A binder for this site on the DUF7691 domain-containing protein of Vibrio nereis must cover exposed leucine, isoleucine and aromatic side chains on a helical surface, while accommodating the lysines, aspartates and serine around them. All structures here are modeled, and every effect on binding is a prediction drawn from them, not a measurement.

Target sequence: MSYGIMPYMVNLQNVESCFAVEDEKKKSELMQGAKEFIDDMMMQFGVPVDGIVQAFLDGSIINKSSPFIHWYFIESLIQKYGNMLENEYWYPANIDILYQFKSLKLYDINIEGLEAADDLPTVFVCRNKDLGALLSDTLYYFVDKEMKGEFIFWILLCNKYDKDLVLYYY

Starting minibinder: MKILFKVKVTQDGKTQEIIFYKEDNRYFFKFKEGGFEFEFDLPDVSEEKIKKFIKEFKKSLKKKAKERGIELEIV

This is the structural model for those sequences.
């Protein structure tokens, strides 16, 4: 089994606004749109997650012993509101160098009560305002030339479209 | 072609060159390291947005260079 980066550009405010949704029409649409995620979690892990999704939309985090479920649900929201970027040189990949990047923040998504995953997924975040500093990190903390070039592409795309960069590792 | 920002970063005998430039009302990013080079087209980005990005990038470069004792060649 190989691990790598799933890179996204997204406005994280749109994702964060899916926690504690007050608009019943939006909540219903999000719950309906989560059906594929719920089915996949059951198929892949044997875990019924419909109650966890409903609680999230209602503004609470349940099943706190398994925070990874929420982080995969968040990935599904990121996919809904954002775009996956190319990862040719980042799948499979070793990510140890990314921990040196001062402008990448672990699990930096603003959901009250949500804790980091114990193992996978690992989630790195760079908000739009910090993309210039992230480009600087890329130059100073050296990675493979092709991996570096692709990473710079992600930064420049996020800047172009006024998006945040989110990296999932699994 | 109008250069908006150009910098060379030399660390451990390796030099990386970054160029932001404007050509025909379009903005571009160019990266060079040894024989490796790539260029990214930044269409539909506003001048204000690219200037703000360059400002933050330059600020971070100078800060990190000072902390690490690394020389920057800014043009």
């Amino acid at each position: 089994m190989s691990y790598g980066i799933m890179p996204y550009m997204v406005n994280l405010q749109n994702v964060e606004s899916c926690f504690a949704v007050e608009d019943e029409k939006k909540k219903s649409e999000l719950m309906q749109g989560a059906k594929e995620f719920i089915d996949d979690m059951m198929m892949q892990f044997g875990v019924p997650v419909d109650g966890i999704v409903q609680a999230f939309l209602d503004g609470s985090i349940i099943n706190k012993s398994s925070p990874f479920i929420h982080w995969y649900f968040i990935e599904s929201l990121i996919q809904k509101y954002g775009n996956m970027l190319e990862n040719e040189y980042w799948y499979p990949a070793n990510i140890d160098i990314l921990y040196q990047f001062k402008s990448l923040k672990l699990y930096d998504i603003n959901i009250e009560g949500l804790e980091a995953a114990d193992d996978l997924p690992t989630v790195f975040v760079c908000r739009n305002k910090d993309l210039g500093a992230l480009l600087s990190d890329t130059l100073y903390y050296f990675v493979d030339k092709e991996m570096k070039g692709e990473f710079i592409f992600w930064i420049l795309l996020c800047n172009k479209y006024d998006k945040d960069l989110v990296l999932y590792y699994y | 072609m109008k250069i908006l920002f150009k910098v060379k970063v030399t660390q451990d005998g390796k030099t990386q060159e970054i160029i932001f430039y404007k050509e025909d009302n379009r903005y571009f990013f160019k990266f060079k390291e040894g024989g490796f080079e790539f260029e990214f087209d930044l269409p539909d980005v506003s001048e204000e947005k690219i200037k703000k990005f360059i400002k933050e990038f330059k600020k971070s470069l100078k800060k990190k260079a000072k902390e690490r004792g690394i020389e920057l060649e800014i043009v």

Each design is compared with its parent, the best design so far. The binder has 75 residues, and every residue named with a higher number belongs to the target.

## Design 1

Binder lysine 49, salt-bridged to target Asp162, changes to tyrosine, and leucine 61, resting on Tyr140, to lysine. Computed binding goes down sharply, and no reliable pose emerges. Burying a charge beside Tyr140 or losing the salt bridge could be responsible.

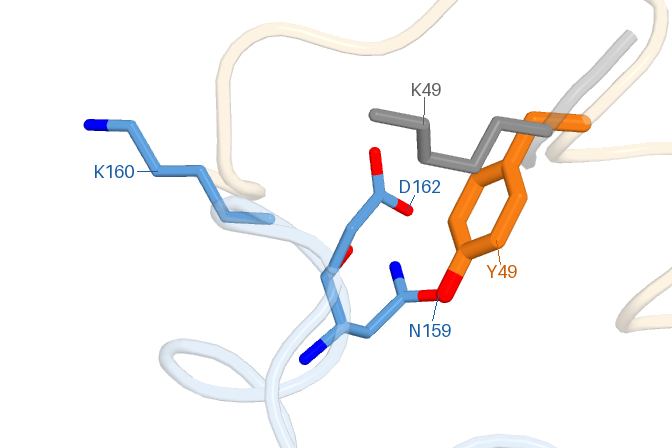
Lysine 49 (gray) to tyrosine (orange), overlaid on the parent's pose, with target Asn159, Lys160 and Asp162 in blue. Throughout, dashed lines are the polar contacts of just the one model drawn; the text counts only contacts that most of the models share.

## Design 2

Glutamate 33, which touches target Lys145 and pairs with Lys148, becomes lysine, while lysine 49, the partner of Asp162, becomes proline. The design comes out far behind in the prediction. Its placement is uncertain, plausibly because lysine repels the target's lysines or proline disturbs the binder's helix.

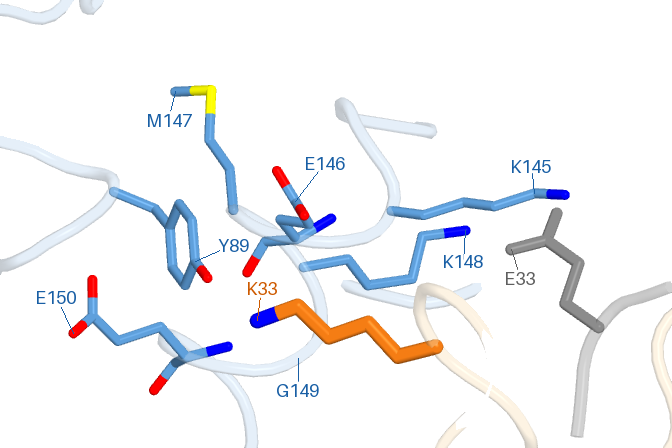
Glutamate 33 to lysine, overlaid on the parent's pose near target Lys145 and Lys148.

## Design 3

Isoleucine 18, on the second strand against target Leu139, becomes phenylalanine, and leucine 61, against Tyr140, again becomes lysine. The pair is computed to be strongly unfavorable and yields no dependable pose. Lysine 61 is a repeated suspect, although neither design isolates it.

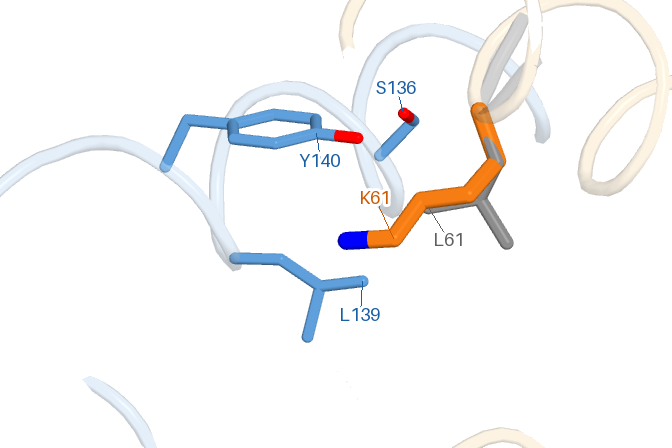
Leucine 61 to lysine, beside target Ser136, Leu139 and Tyr140.

## Design 4

Glutamine 16, which hydrogen-bonds to the target's Leu139 backbone and to Lys148, changes to leucine. Alanine 65, grazing Tyr140, changes to glutamine. Computed binding goes down. Leu16 lies against Leu139 and Phe142, and Gln65 finds no lasting partner, so nonpolar contact apparently fails to repay the lost hydrogen bonds.

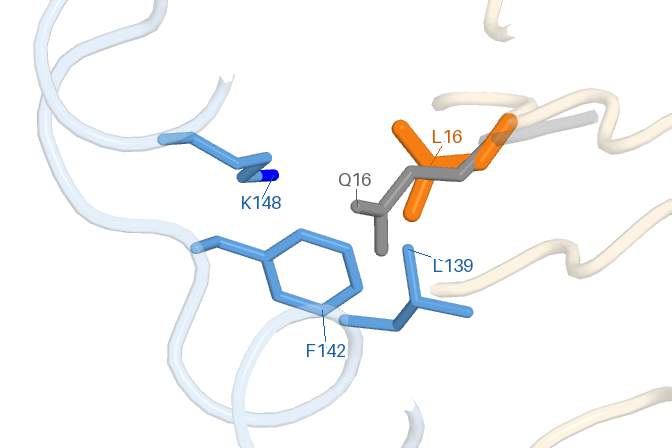
Glutamine 16 to leucine, near target Leu139, Phe142 and Lys148.

## Design 5

The swaps are glutamate 33 to isoleucine and serine 60 to proline. The glutamate pairs with target Lys148, while the serine touches Ala133 and hydrogen-bonds to Ser136. These changes are predicted to destabilize the complex severely. No clear pose remains, perhaps because both polar groups are gone and proline interrupts the helix.

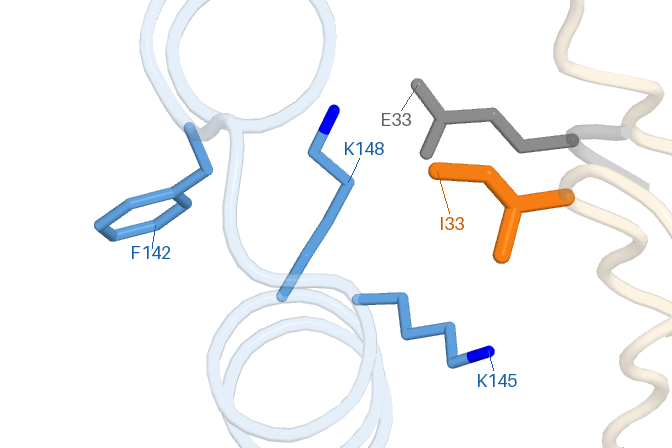
Glutamate 33 to isoleucine, near target Phe142, Lys145 and Lys148.

## Design 6

In the binder's helix, glutamate 56, which lacks a steady partner, becomes asparagine. Phenylalanine 57, covering target Gly132, Leu135, Ser136 and Leu139, becomes leucine. This design comes out ahead in the prediction and is the new parent.

Asn56 meets Asp130 and hydrogen-bonds to the backbone of Gly132 and Ala133, whose small size likely allows a short amide to approach. Leu57 keeps the ring's contacts except Leu139, and binder Phe53 leaves Leu156. Either swap could supply the gain.

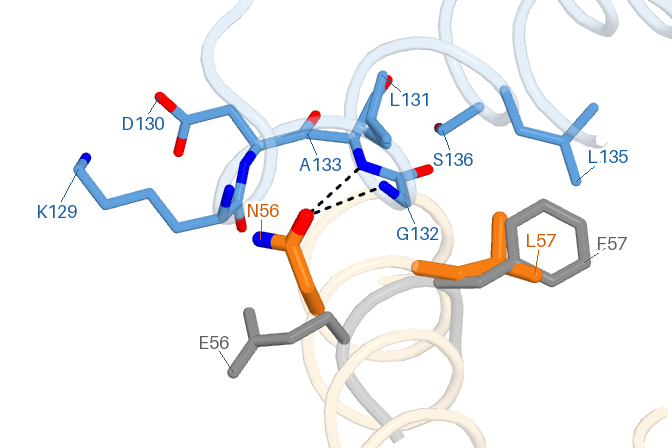
Phenylalanine 57 to leucine and glutamate 56 to asparagine, by target Gly132, Ala133 and Leu135.

## Design 7

Glutamine 16, bonded to target Leu139 and Lys148, becomes threonine, and phenylalanine 38, lying over Gly149 and Ile152, becomes alanine. Computed binding drops steeply. Thr16 still bonds to Lys148 but not to the Leu139 backbone, and Ala38 loses touch with the target. The surface over a glycine probably needs a large side chain to cover it.

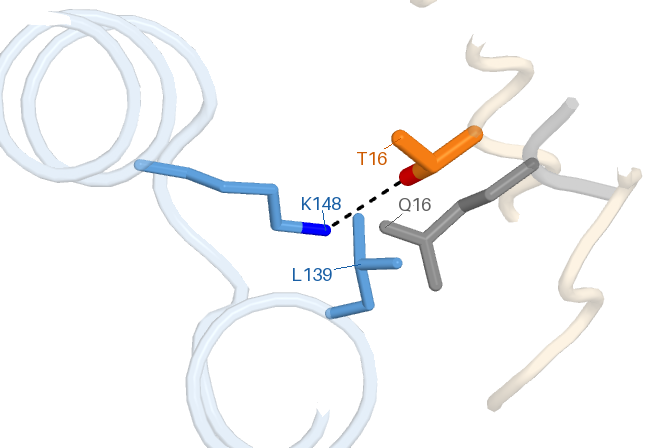
Glutamine 16 to threonine, with target Leu139 and Lys148.

## Design 8

Phenylalanine 20 changes to glutamate and aspartate 41 to arginine. These strand residues only brush target Leu135 and Lys160, respectively. The result is computed to be highly unfavorable, with no settled pose. Such faint contacts explain little, though Glu20 may disrupt the binder's core and Arg41 may repel Lys160.

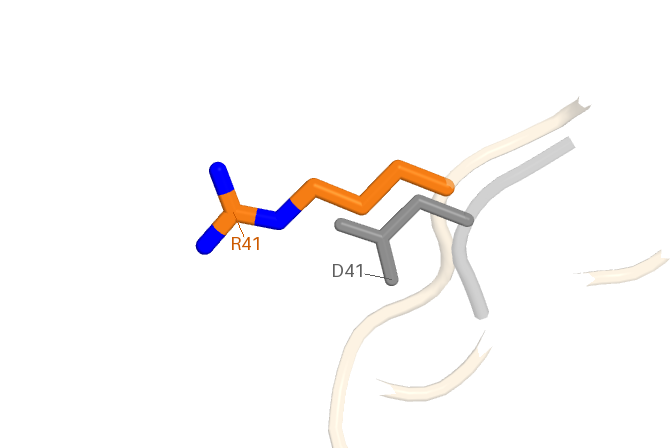
Aspartate 41 to arginine, overlaid on the parent's pose, with no target residue close enough to draw.

## Design 9

Arginine replaces both lysine 8, which has no regular target contact, and glutamine 16, the partner of Leu139 and Lys148. The prediction puts this design behind its parent. Arg8 stays unengaged, while Arg16 keeps the Leu139 backbone bond but brings positive charge close to Lys148, a likely penalty. Binder Gln11 also loses its bond to Tyr140.

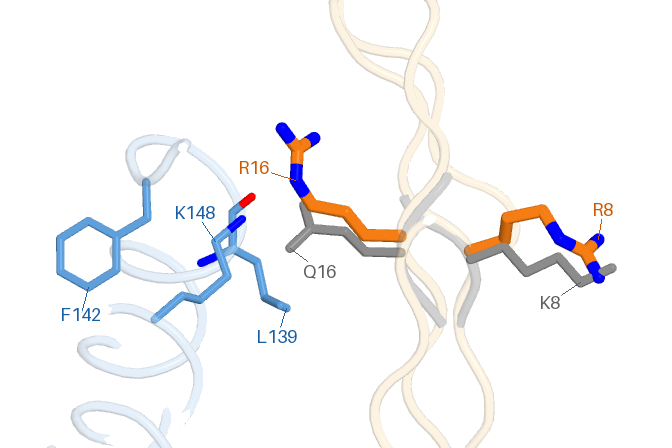
Glutamine 16 and lysine 8 to arginine, with target Leu139, Phe142 and Lys148.

## Design 10

Glutamine 11, hydrogen-bonded to the target's Tyr140 backbone, becomes glutamate, and glutamine 16, bonded to Leu139 and Lys148, becomes methionine. The swaps are predicted to destabilize the complex. Glu11 hardly reaches Tyr140, and Met16 merely rests on Leu139. Neither side chain can donate a hydrogen bond to a backbone carbonyl, which may explain the loss.

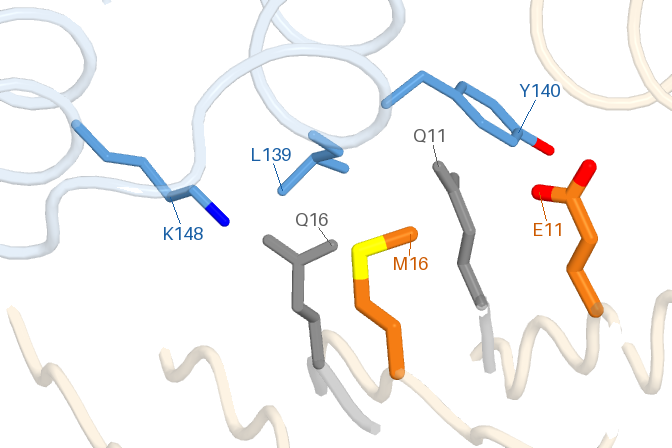
Glutamine 16 to methionine and glutamine 11 to glutamate, near target Leu139, Tyr140 and Lys148.

## Design 11

Phenylalanine 40, spanning target Phe153, Leu156, Leu157 and Lys160 from the fourth strand, changes to valine. Lysine 64, which touches Tyr140 and pairs with Asp137, changes to asparagine. Computed binding goes up, and both swaps carry forward.

Val40 retains Phe153 and Leu156, Asn64 hydrogen-bonds to Ser136, and binder Glu67 gains a salt bridge to Lys102. The shorter side chains may together let the binder seat more comfortably.

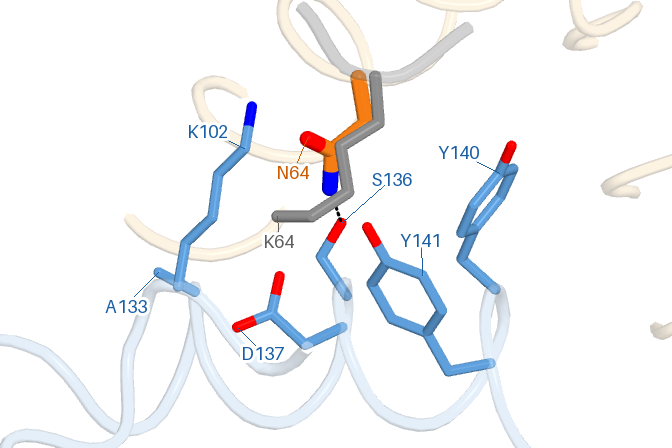
Lysine 64 to asparagine, among target Lys102, Ser136, Asp137 and Tyr140.

## Design 12

Glutamine replaces phenylalanine 53, which nestles among target Leu131, Gly132, Leu135, Ile155 and Asn159, and leucine 57, which covers Gly132, Leu135 and Ser136. The design falls far behind in the prediction and cannot be placed reliably. Polar amides probably suit this largely hydrophobic patch poorly.

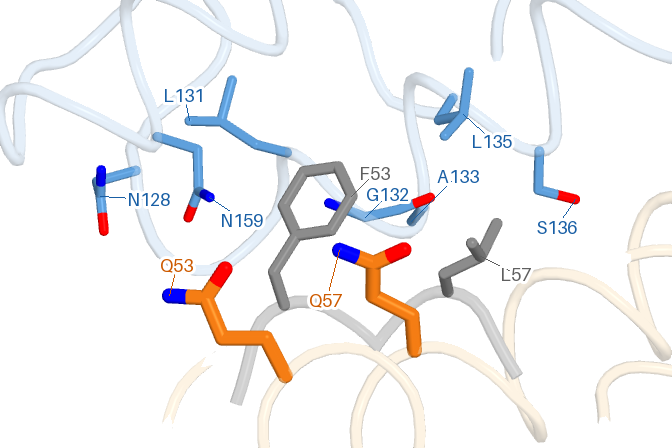
Phenylalanine 53 and leucine 57 to glutamine, overlaid on the parent's pose by target Leu131, Gly132 and Leu135.

## Design 13

Isoleucine 18, on target Leu139, becomes threonine, and valine 40, on Phe153 and Leu156, returns to phenylalanine. A large fall in computed binding follows. Both positions keep their partners, but binder Asn56 loses its bonds to the Gly132 and Ala133 backbone. The bulkier ring may shift the binder, or threonine may cover Leu139 less well.

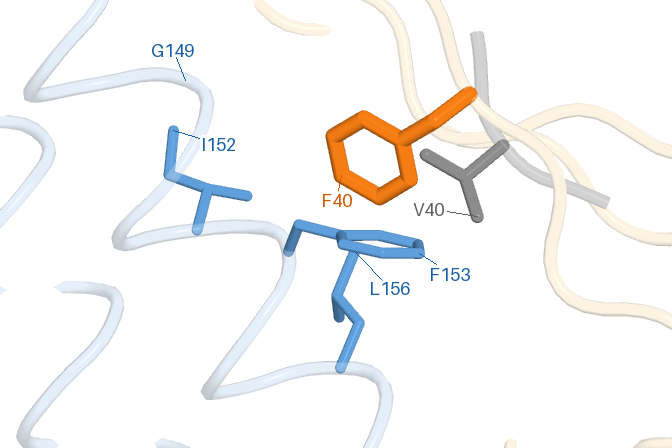
Valine 40 to phenylalanine, near target Ile152, Phe153 and Leu156.

## Design 14

Isoleucine replaces both phenylalanine 31, which contacts target Leu139, Lys148 and Ile152, and leucine 57, on Gly132, Leu135 and Ser136. This is computed to be very unfavorable. Ile31 only skims the target, Ile57 loses Ser136, and binder Asn56 loses its Gly132 bond. Isoleucine is probably too short at 31, and its branching may fit the helix poorly at 57.

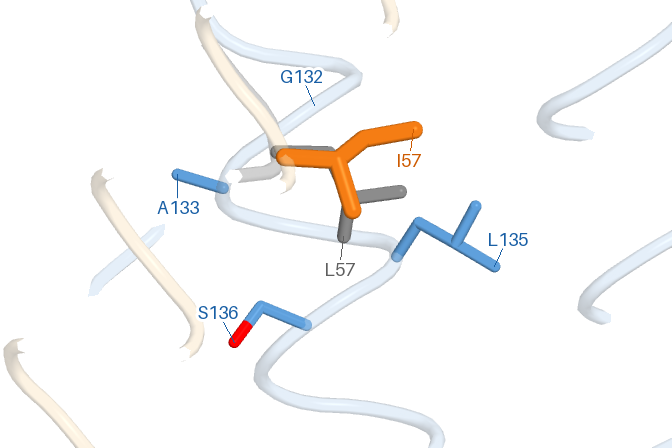
Leucine 57 to isoleucine, beside target Gly132, Leu135 and Ser136.

## Design 15

Arginine 68, against target Tyr140 and Tyr141, changes to leucine, and isoleucine 70, a loop residue on Tyr140, to valine. The pair is predicted to stabilize the complex and joins the parent. Both positions keep their partners, and binder Asn64 gains a hydrogen bond to Lys102. Leucine plausibly covers the rings without placing positive charge near that lysine, though its effect is not isolated.

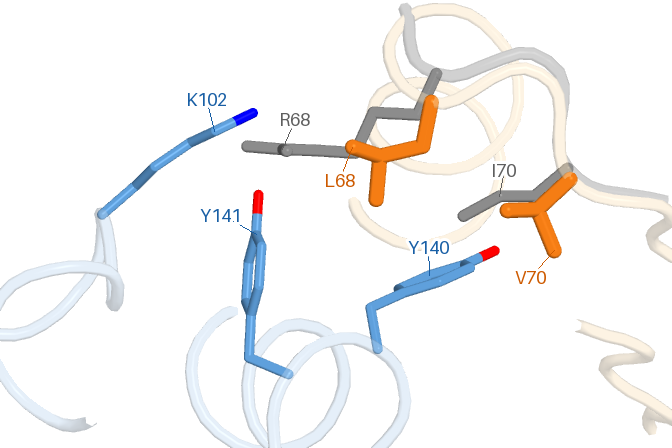
Arginine 68 to leucine and isoleucine 70 to valine, with target Lys102, Tyr140 and Tyr141.

## Design 16

Glutamine 16, bonded to target Leu139 and Lys148, becomes methionine, and leucine 57, on Gly132, Leu135 and Ser136, reverts to phenylalanine. Computed binding goes far down. Met16 forfeits the hydrogen bonds, and although Phe57 regains Leu139, binder Ser60 and Leu61 lose contacts with Ser136. The ring may wedge the helices apart, adding to the cost at 16.

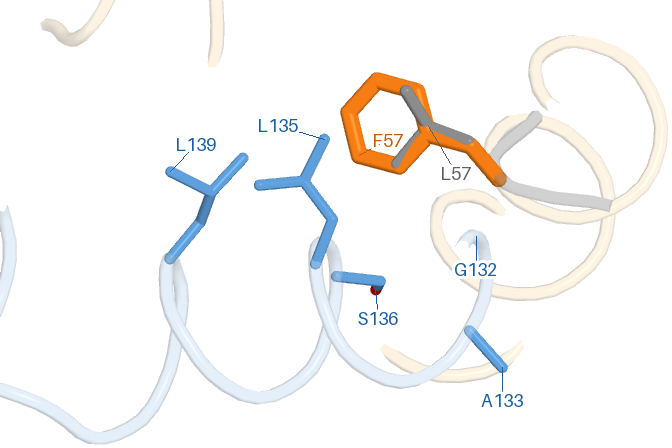
Leucine 57 to phenylalanine, near target Leu135, Ser136 and Leu139.

## Design 17

Proline 43, resting on target Lys160, changes to glycine, and lysine 49, now only grazing Asn159 and Asp162, to threonine. The combination is computed to be favorable and becomes the parent. Neither new residue makes much contact, but binder Asp41 gains a backbone hydrogen bond with Lys160 and Leu42 reaches Leu156, while Asn64 releases Lys102. Added flexibility may let the fourth strand settle against the target.

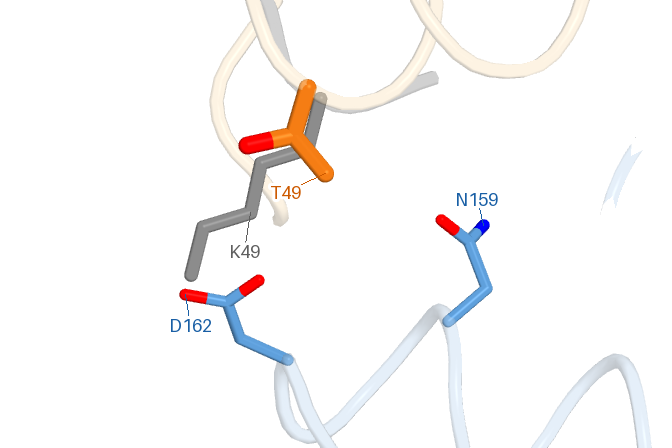
Lysine 49 to threonine, near target Asn159 and Asp162.

## Design 18

Valine 9, on target Tyr140, becomes isoleucine, and lysine 55, with no consistent partner, becomes alanine. Computed binding is essentially unchanged, so the parent stays. Ile9 also reaches Leu139, apparently to little effect, and Ala55 remains off the interface.

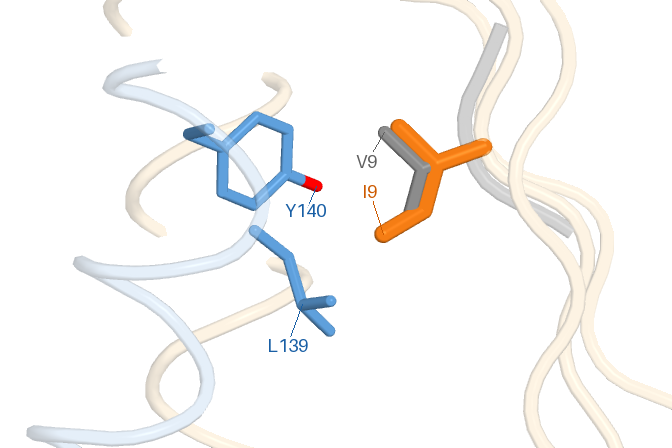
Valine 9 to isoleucine, beside target Leu139 and Tyr140.

## What the predictions favor

Design 17 is the best overall, far ahead of the start in predicted binding and with a confidently modeled interface. It carries Val40, Gly43, Thr49, Asn56, Leu57, Asn64, Leu68 and Val70.

Final sequence: MKILFKVKVTQDGKTQEIIFYKEDNRYFFKFKEGGFEFEVDLGDVSEETIKKFIKNLKKSLKKNAKELGVELEIV

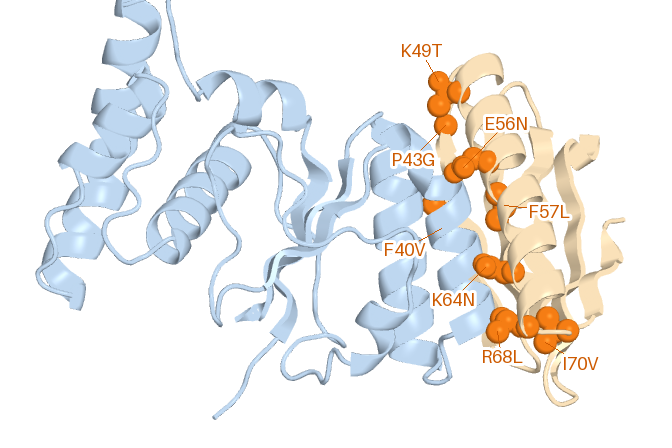
The final complex, with the target pale blue, the binder pale orange and the changed side chains as orange spheres.

The predictions favor a hydrophobic face with side chains sized to their positions. Binder Phe29, Phe31 and Phe38 surround target Ile152, and Phe53 covers Leu131, Leu135 and Ile155, whereas the favored designs have valine at 40 and leucine at 57 in place of rings. Aliphatic residues at 9, 61, 68 and 70 enclose target Tyr140.

Around this face, the models favor neutral amides: Gln11, Gln16 and Asn56 bond to the target's backbone, and Asn64 to Ser136 and Asp137. Binder Glu33 and Glu67 pair with target Lys148 and Lys102.

Because the swaps come in pairs, individual roles remain inferences. The predictions argue against replacing Gln16, shrinking the rings at 31 and 38, putting polar or charged groups at 20, 53, 57 or 61, introducing proline into the helix, and placing positive charge beside target Lys148.